# Mutations in a minibinder against an ABM domain-containing protein

The target was an ABM domain-containing protein from Gammaproteobacteria.

Target sequence: MELNTDSGHVTVIIDVSFTESPEVVTAFIRDEQTPFIVNQGGDQLERFEWYLDEDSQSGTLIEAFHSPAAWEILADKVLGSPVNIRFGELFTINNFTVLGALTPKLNEKLQAMNPQIKSYVGGAC

Starting binder sequence: HRRRRRLSLEELLELISQHYFNYLAFVSNAKRRRGPNGRLSDEDEREIRRLAAELRALVEAAEQQ

This is the structural model for those sequences.
């Protein structure tokens, strides 16, 4: 196992809450958002995973990309879509975390989200 | 910025990306403001609808490029 002192990968972690029923939000996730994002993501997207706590009506979305540019490519394809607008309607975003680097373009745009950005410092692969 | 010329595709994609994150942030902040009864104010509902419509119009303009 080798220490990796530089990783190009980007992970986005979005913590949310919701007021609609778990059935409504699960249907959106499974039937609308995930198929759309996977179809648009192609080789750019490594992970797109949702976890819900139905009792607290909270959740976490994890997105992973090969590079900051890969995320920018996907963003260019999907931002403004009805799916992304519906995401904002159903969920309250309580925390937006970026693990890794951002392109200058995305960094400027994400300032509105007040993200927590954390740089890679090491790991094993 | 008050331009009268048609925007290029690159300019439209830039505006779409910026407007999406502004929309997403506004909606979440509005939901946090609504207090214990969970209702959005009339002002916030109108602004959310305006932001969504503006975003949709930018997407339509970009699709026409």
């Amino acid at each position: 196992m080798e220490l990796n002192t530089d990783s190009g990968h980007v992970t986005v972690i979005i913590d949310v809450s919701f007021t609609e029923s778990p059935e409504v939000v699960t249907a959106f996730i499974r039937d609308e958002q995930t198929p759309f994002i996977v179809n648009q993501g192609g080789d750019q997207l490594e992970r797109f995973e949702w976890y819900l706590d139905e009792d607290s009506q909270s959740g976490t979305l994890i997105e992973a990309f090969h590079s900051p540019a890969a995320w920018e490519i996907l963003a260019d394809k999907v931002l403004g879509s009805p799916v992304n607008i519906r995401f904002g309607e159903l969920f309250t975003i309580n925390n937006f975390t970026v693990l890794g680097a951002l392109t200058p373009k995305l960094n400027e745009k994400l300032q509105a989200m007040n993200p927590q950005i954390k740089s890679y410092v090491g790991g094993a692969c | 910025h008050r331009r009268r010329r048609r925007l290029s595709l690159e300019e439209l994609l830039e505006l779409i990306s910026q407007h999406y994150f502004n929309y997403l942030a506004f909606v979440s902040n509005a939901k946090r403001r609504r207090g214990p009864n969970g209702r959005l104010s009339d002002e916030d509902e109108r602004e959310i609808r305006r932001l969504a419509a503006e975003l949709r119009a930018l997407v339509e303009a970009a699709e026409q490029q």

All structures and binding outcomes here were computed, and none was measured experimentally.

## 1. Leu24Gln

Leu24Gln, in the binder's first helix, lowered computed binding relative to the parent (the best design so far). Leucine had rested against target Phe87, Ile93 and Met113, whereas the variant could not be placed reliably. A polar amide probably suited this hydrophobic patch poorly.

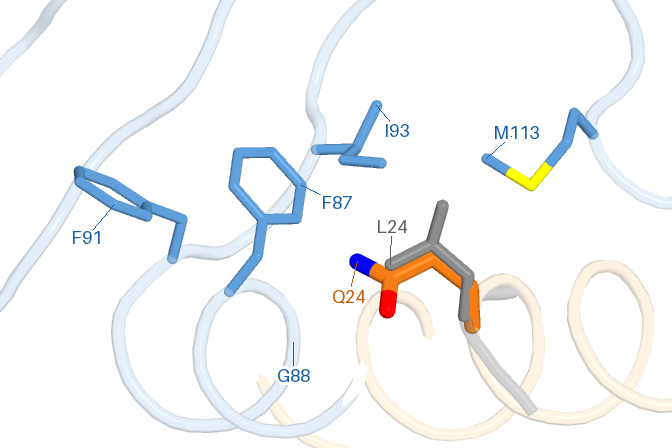
Leu24Gln (old side chain gray, new orange) near target Phe87, Ile93 and Met113 (blue). In every panel, a dashed line is a polar contact in that particular model; the text follows the consensus of the predictions, so the two can differ.

## 2. Ser17Ala

With Ser17Ala, in helix 1, computed binding rose sharply, and this variant became the parent. Alanine kept serine's contact with target Lys109 but lost its hydrogen bond, while binder Gln18 gained one to that lysine. A helix-favoring methyl group may have better suited the lysine's aliphatic stem.

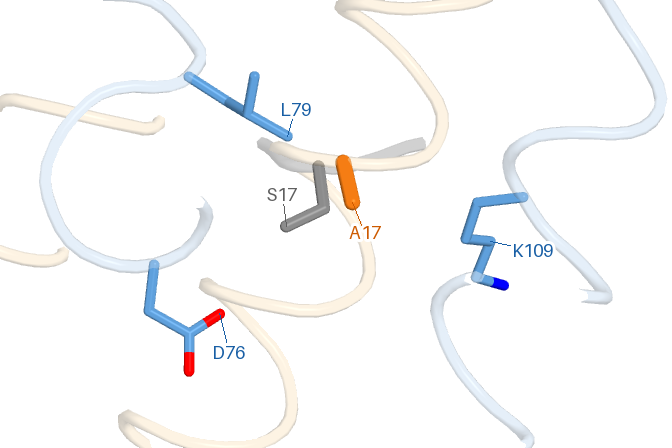
Ser17Ala with target Asp76, Leu79 and Lys109.

## 3. Glu14Asp

Glu14Asp, in helix 1, left computed binding about level and was not adopted. Aspartate preserved the salt bridge to target Lys109. It gave up packing against Lys105 and Lys109 but escaped the like charge of target Glu108, effects that may have cancelled.

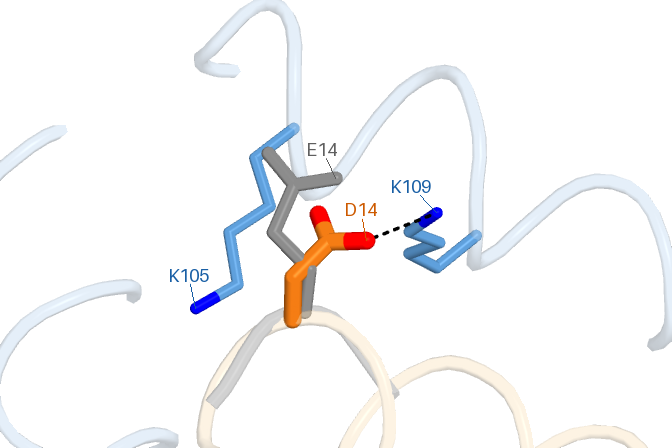
Glu14Asp with target Lys105 and Lys109.

## 4. Leu13Val and Leu24Tyr

Together, Leu13Val and Leu24Tyr in helix 1 were expected to hurt binding severely. Leu13 had touched target Asp76, and Leu24 the hydrophobic patch around Ile93; the variant had no dependable binding geometry. Tyrosine's bulk or valine's weaker helix preference could have been responsible.

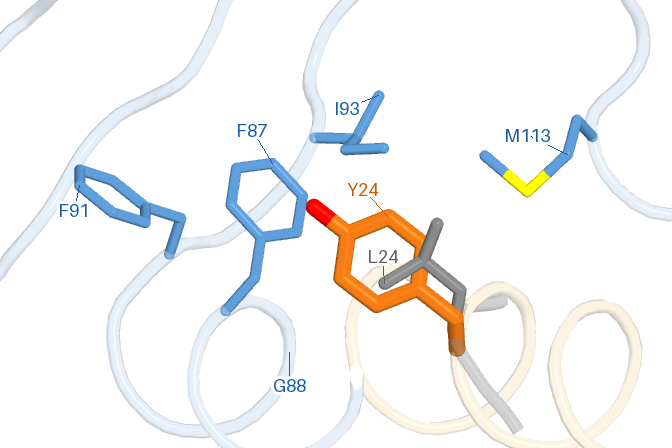
Leu24Tyr near target Phe87, Ile93 and Met113.

## 5. Pro36Met, Ala52Val and Leu55Asp

Combining Pro36Met in the loop with Ala52Val and Leu55Asp in helix 2 sent computed binding far down. Met36 lost proline's glancing contact with target Thr19, while Val52 added target Gly80 to alanine's Ile85 contact. Asp55 abandoned both Gly80 and Ile85, plausibly because a carboxylate could not replace leucine's nonpolar surface, although this mutation was not isolated.

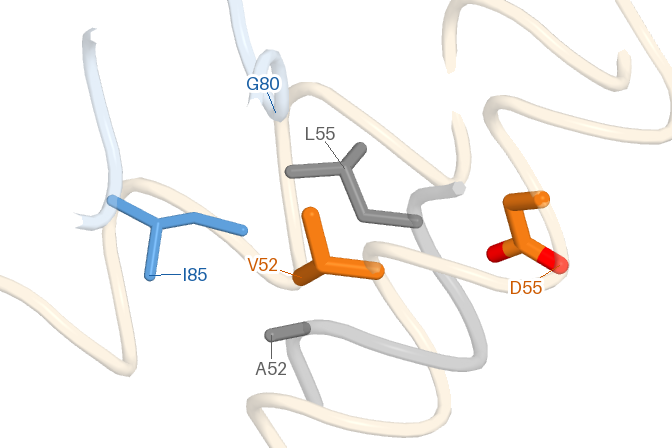
Ala52Val and Leu55Asp with target Gly80 and Ile85, the old binder superimposed on the new pose.

## 6. Glu14Asp and Tyr23Trp

Pairing Glu14Asp with Tyr23Trp in helix 1 raised computed binding, and both were carried forward. Asp14 again held the salt bridge to target Lys109. Tryptophan lost tyrosine's hydrogen bond to the target Ile85 backbone but spread across Ile85, Gly88 and Glu89. Since Glu14Asp alone had been neutral, the broader ring probably supplied the gain.

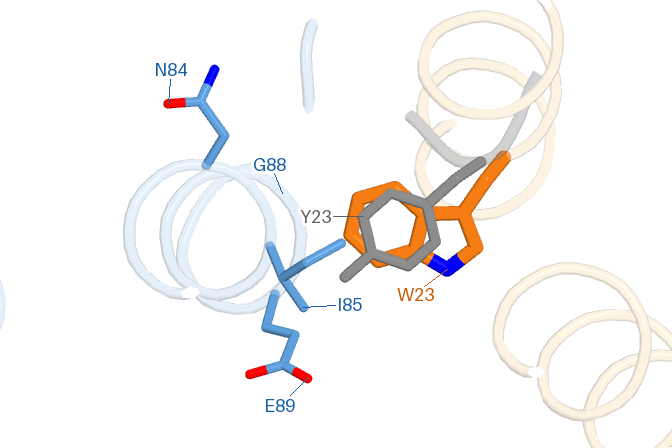
Tyr23Trp with target Asn84, Ile85, Gly88 and Glu89.

## 7. Arg32Lys

Arg32Lys, late in helix 1, made no appreciable difference to computed binding, so the parent stood. Lysine retained the hydrogen bond to the backbone of target Ile93 and added contact with Thr92. Either long, basic side chain apparently served this strand.

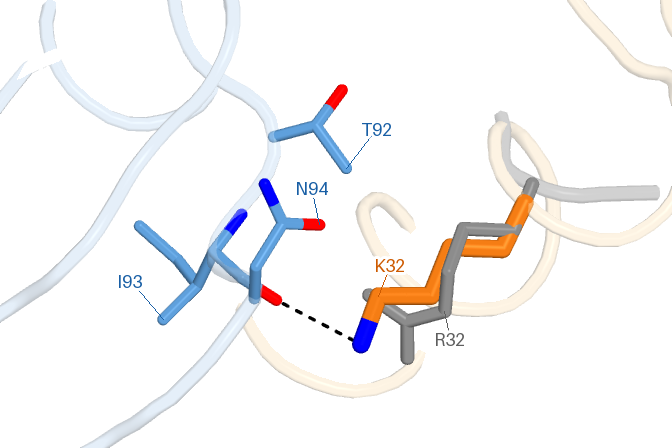
Arg32Lys with target Thr92, Ile93 and Asn94.

## 8. Gln18Ser and Val27Ile

After Gln18Ser and Val27Ile, both in helix 1, computed binding held steady, and neither was kept. Serine reproduced glutamine's hydrogen bond and contact with target Lys109. Valine had grazed target Gly88, and isoleucine only brushed Gly88 and Glu89, so little changed.

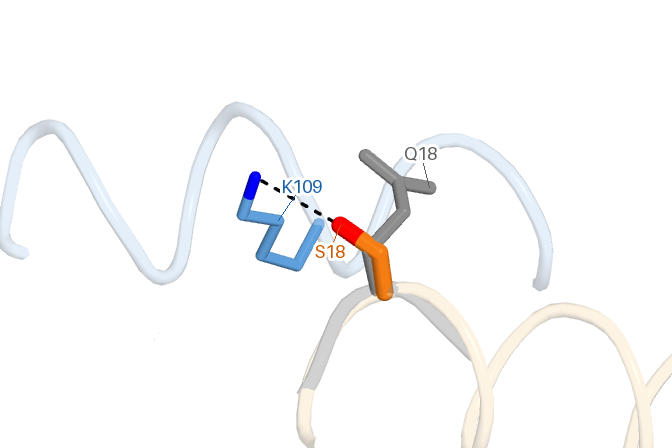
Gln18Ser with target Lys109.

## 9. Leu13Met, Gln18Met and Arg34His

Leu13Met and Gln18Met in helix 1, with Arg34His in the loop, were expected to hurt binding. Position 13 still touched target Asp76, and position 34 remained without lasting contact. Met18 lay against target Glu108 and Lys109 but lost the hydrogen bond. Binder Ile16 also left target Leu79, and binder Asp14 approached the like-charged Asp76; any of these shifts may have contributed.

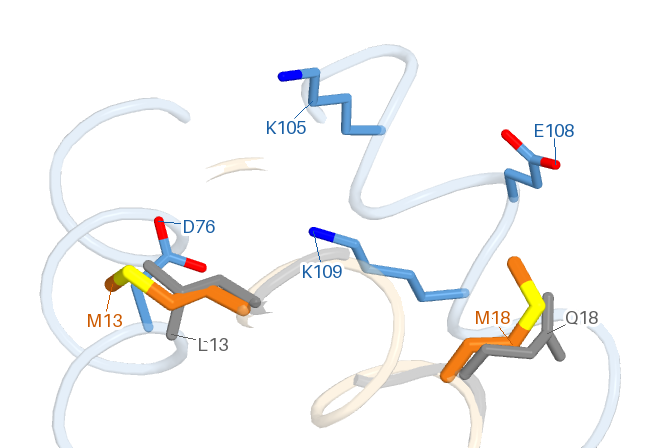
Gln18Met and Leu13Met with target Asp76, Glu108 and Lys109.

## 10. Lys31Asn, Arg32Lys and Ala52Lys

Computed binding went up with Lys31Asn and Arg32Lys in helix 1 and Ala52Lys in helix 2, and all three entered the parent. Asn31 exchanged lysine's hydrogen bonds to the target backbone at Gly88, Glu89 and Phe91 for one to Thr92. Lys32 behaved as before. Lys52 formed a salt bridge with target Glu89, where alanine had made no stable contact. As Arg32Lys alone had been neutral, the benefit probably came from Asn31, Lys52 or both.

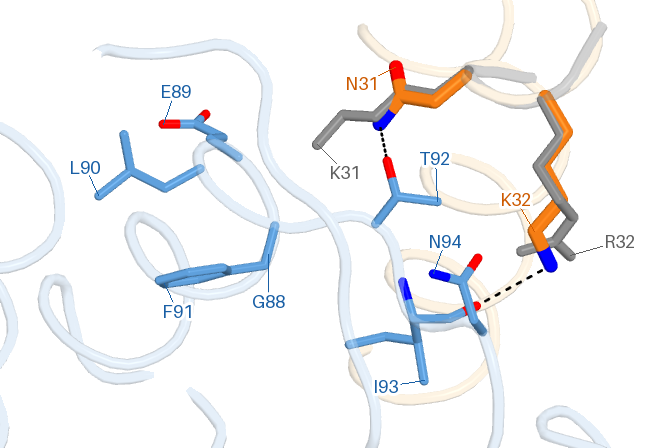
Lys31Asn and Arg32Lys with target Gly88, Glu89, Phe91, Thr92 and Ile93.

## 11. Leu24Phe

Leu24Phe, in helix 1, brought computed binding down. Phenylalanine kept leucine's contacts with target Ile93 and Met113 and added Phe87 and Gly88, so contacts alone did not explain the decline. Alongside the glutamine and tyrosine variants, this suggested that the patch preferred leucine's shape as well as its hydrophobicity.

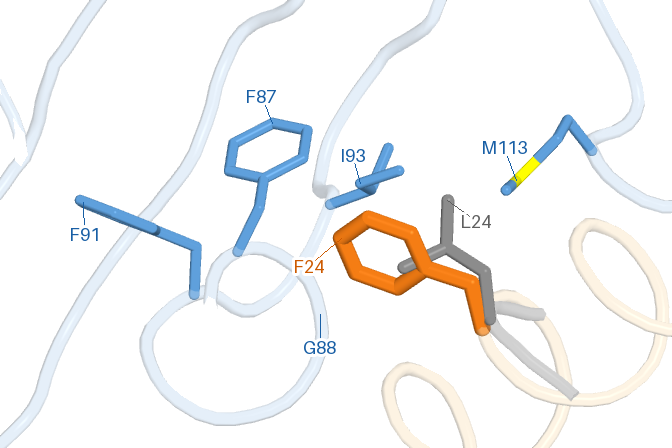
Leu24Phe with target Phe87, Gly88, Ile93 and Met113.

## 12. Asp14Glu, Ala25Leu and Lys32Thr

Asp14Glu, Ala25Leu and Lys32Thr, all in helix 1, produced a steep fall in computed binding, and the variant's placement was uncertain. In the parent, these positions had engaged target Lys109, Ala112 and the Thr92–Ile93 strand, respectively. Glutamate had been tolerated earlier, so crowding by Leu25 or the short reach of Thr32 seemed likelier causes.

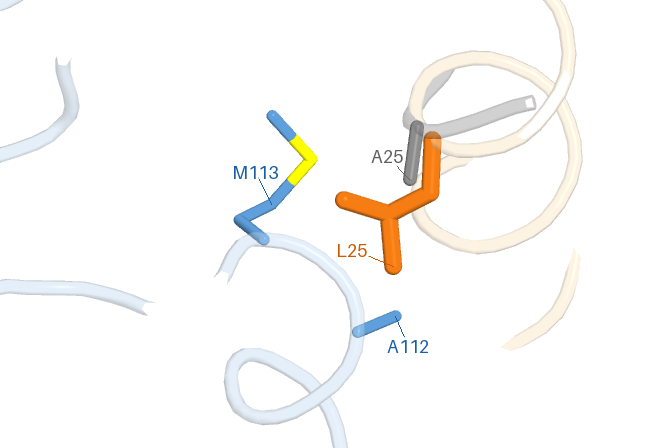
Ala25Leu with target Ala112 and Met113, the variant superimposed on the earlier design's pose.

## 13. Leu13Glu, Phe21Trp and Lys32Leu

The helix 1 mutations Leu13Glu, Phe21Trp and Lys32Leu lowered computed binding. Trp21 kept phenylalanine's contacts with target Leu79, Lys109, Leu110 and Met113 and also reached Trp71 and Phe96. However, Glu13 only skimmed the like-charged target Asp76, and Leu32, though still against Thr92, could not hydrogen-bond to Ile93. These losses may have masked any benefit of tryptophan.

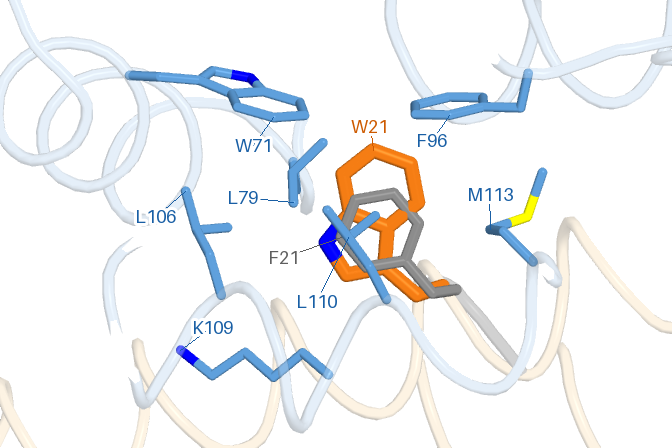
Phe21Trp with target Trp71, Leu79, Phe96, Lys109, Leu110 and Met113.

## 14. Leu13Arg, Gln18Glu and Phe21Met

Computed binding went down with Leu13Arg, Gln18Glu and Phe21Met in helix 1. Arg13 replaced packing against target Asp76 with hydrogen bonds to the Asp76 and Lys77 backbone, while Glu18 lost touch with Lys109 despite their opposite charges. Met21 met the same target residues as phenylalanine, perhaps less snugly. The individual effects were unresolved.

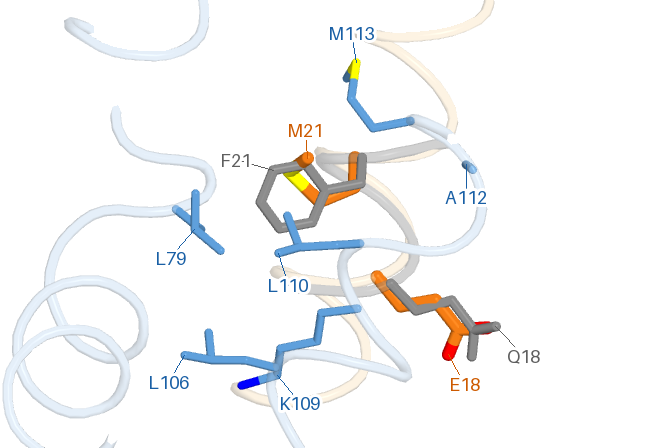
Phe21Met and Gln18Glu with target Leu79, Lys109, Leu110 and Met113.

## 15. Tyr20Met and Ala25Gly

Tyr20Met and Ala25Gly, in helix 1, were expected to hurt binding greatly. Met20 stayed against target Leu79 and Asn84 and added Ile85, but lacked tyrosine's hydrogen bond to the Asn84 backbone. Gly25 made only faint contact with target Ala112, which alanine had rested against, and may also have loosened the helix.

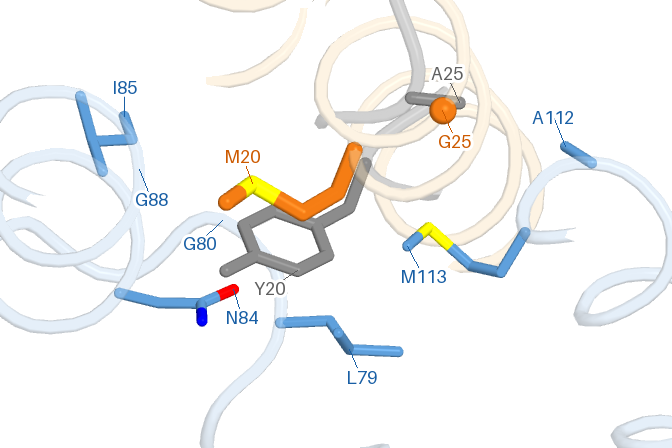
Tyr20Met and Ala25Gly with target Leu79, Asn84, Ile85 and Ala112.

## 16. Ser28Met

Ser28Met, in helix 1, reduced computed binding. Serine had nestled against target Thr92 and Ile93, hydrogen-bonding to the Ile93 backbone. Methionine touched Ile93, Asn94 and Met113 without that bond, and binder residues 13, 16 and 17 lost contacts, suggesting that its bulk displaced the helix.

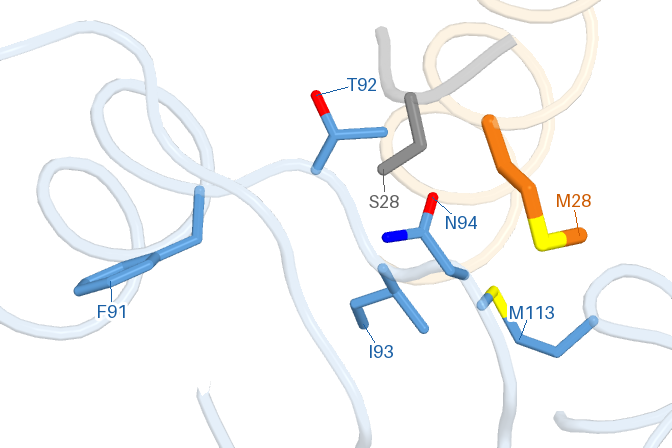
Ser28Met with target Thr92, Ile93, Asn94 and Met113.

## 17. Tyr20Glu and Leu55Tyr

With Tyr20Glu in helix 1 and Leu55Tyr in helix 2, computed binding dropped heavily. Tyr55 preserved leucine's contact with target Ile85. Glu20 hydrogen-bonded to target Asn84, though no longer to its backbone, and lost Leu79, as did binder Phe21. Poorer nonpolar cover of that loop residue was a plausible cause, but Tyr55 could not be excluded.

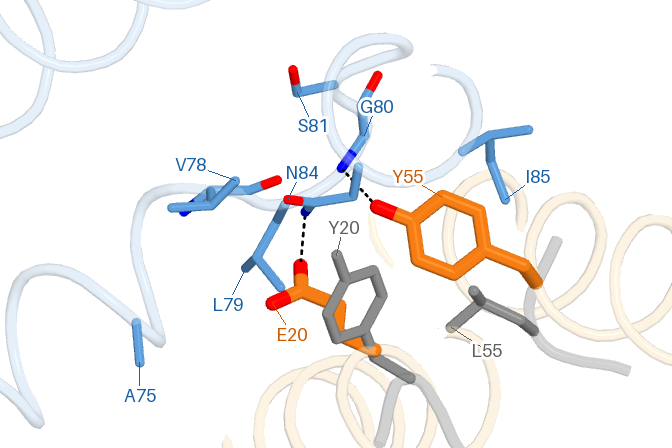
Tyr20Glu and Leu55Tyr with target Leu79, Asn84 and Ile85.

## Final design and target preferences

The best design was variant 10, carrying Glu14Asp, Ser17Ala, Tyr23Trp, Lys31Asn, Arg32Lys and Ala52Lys. Its computed binding far exceeded that of the starting design, and its interface was predicted with confidence.

Final binder sequence: HRRRRRLSLEELLDLIAQHYFNWLAFVSNANKRRGPNGRLSDEDEREIRRLKAELRALVEAAEQQ

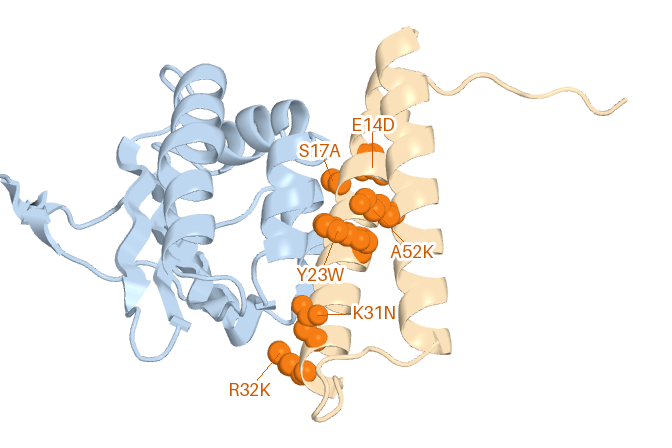
The final complex, with the target in pale blue, the binder in pale orange and side chains differing from the start as orange spheres.

The predictions favored an interface carried mainly by binder helix 1. Its hydrophobic center comprised Tyr20 and Phe21 over target Leu79, Leu24 against target Ile93 and Met113, and a broad Trp23 across target Ile85, Gly88 and Glu89. Beside target Lys109, they favored alanine at position 17 and accepted either acidic residue at 14. The target's Thr92–Ile93 strand suited hydrogen-bond donors: a small serine at 28 and lysine or arginine at 32. Asn31 and the helix 2 Lys52, opposite target Glu89, were supported only jointly.

The predictions argued against polar or aromatic replacements for Leu24 and against a bulky, nonpolar residue at 28. Less directly, because other mutations accompanied them, they disfavored replacing Tyr20, Phe21, Ala25 or Leu55. Additional contacts alone did not ensure stronger computed binding.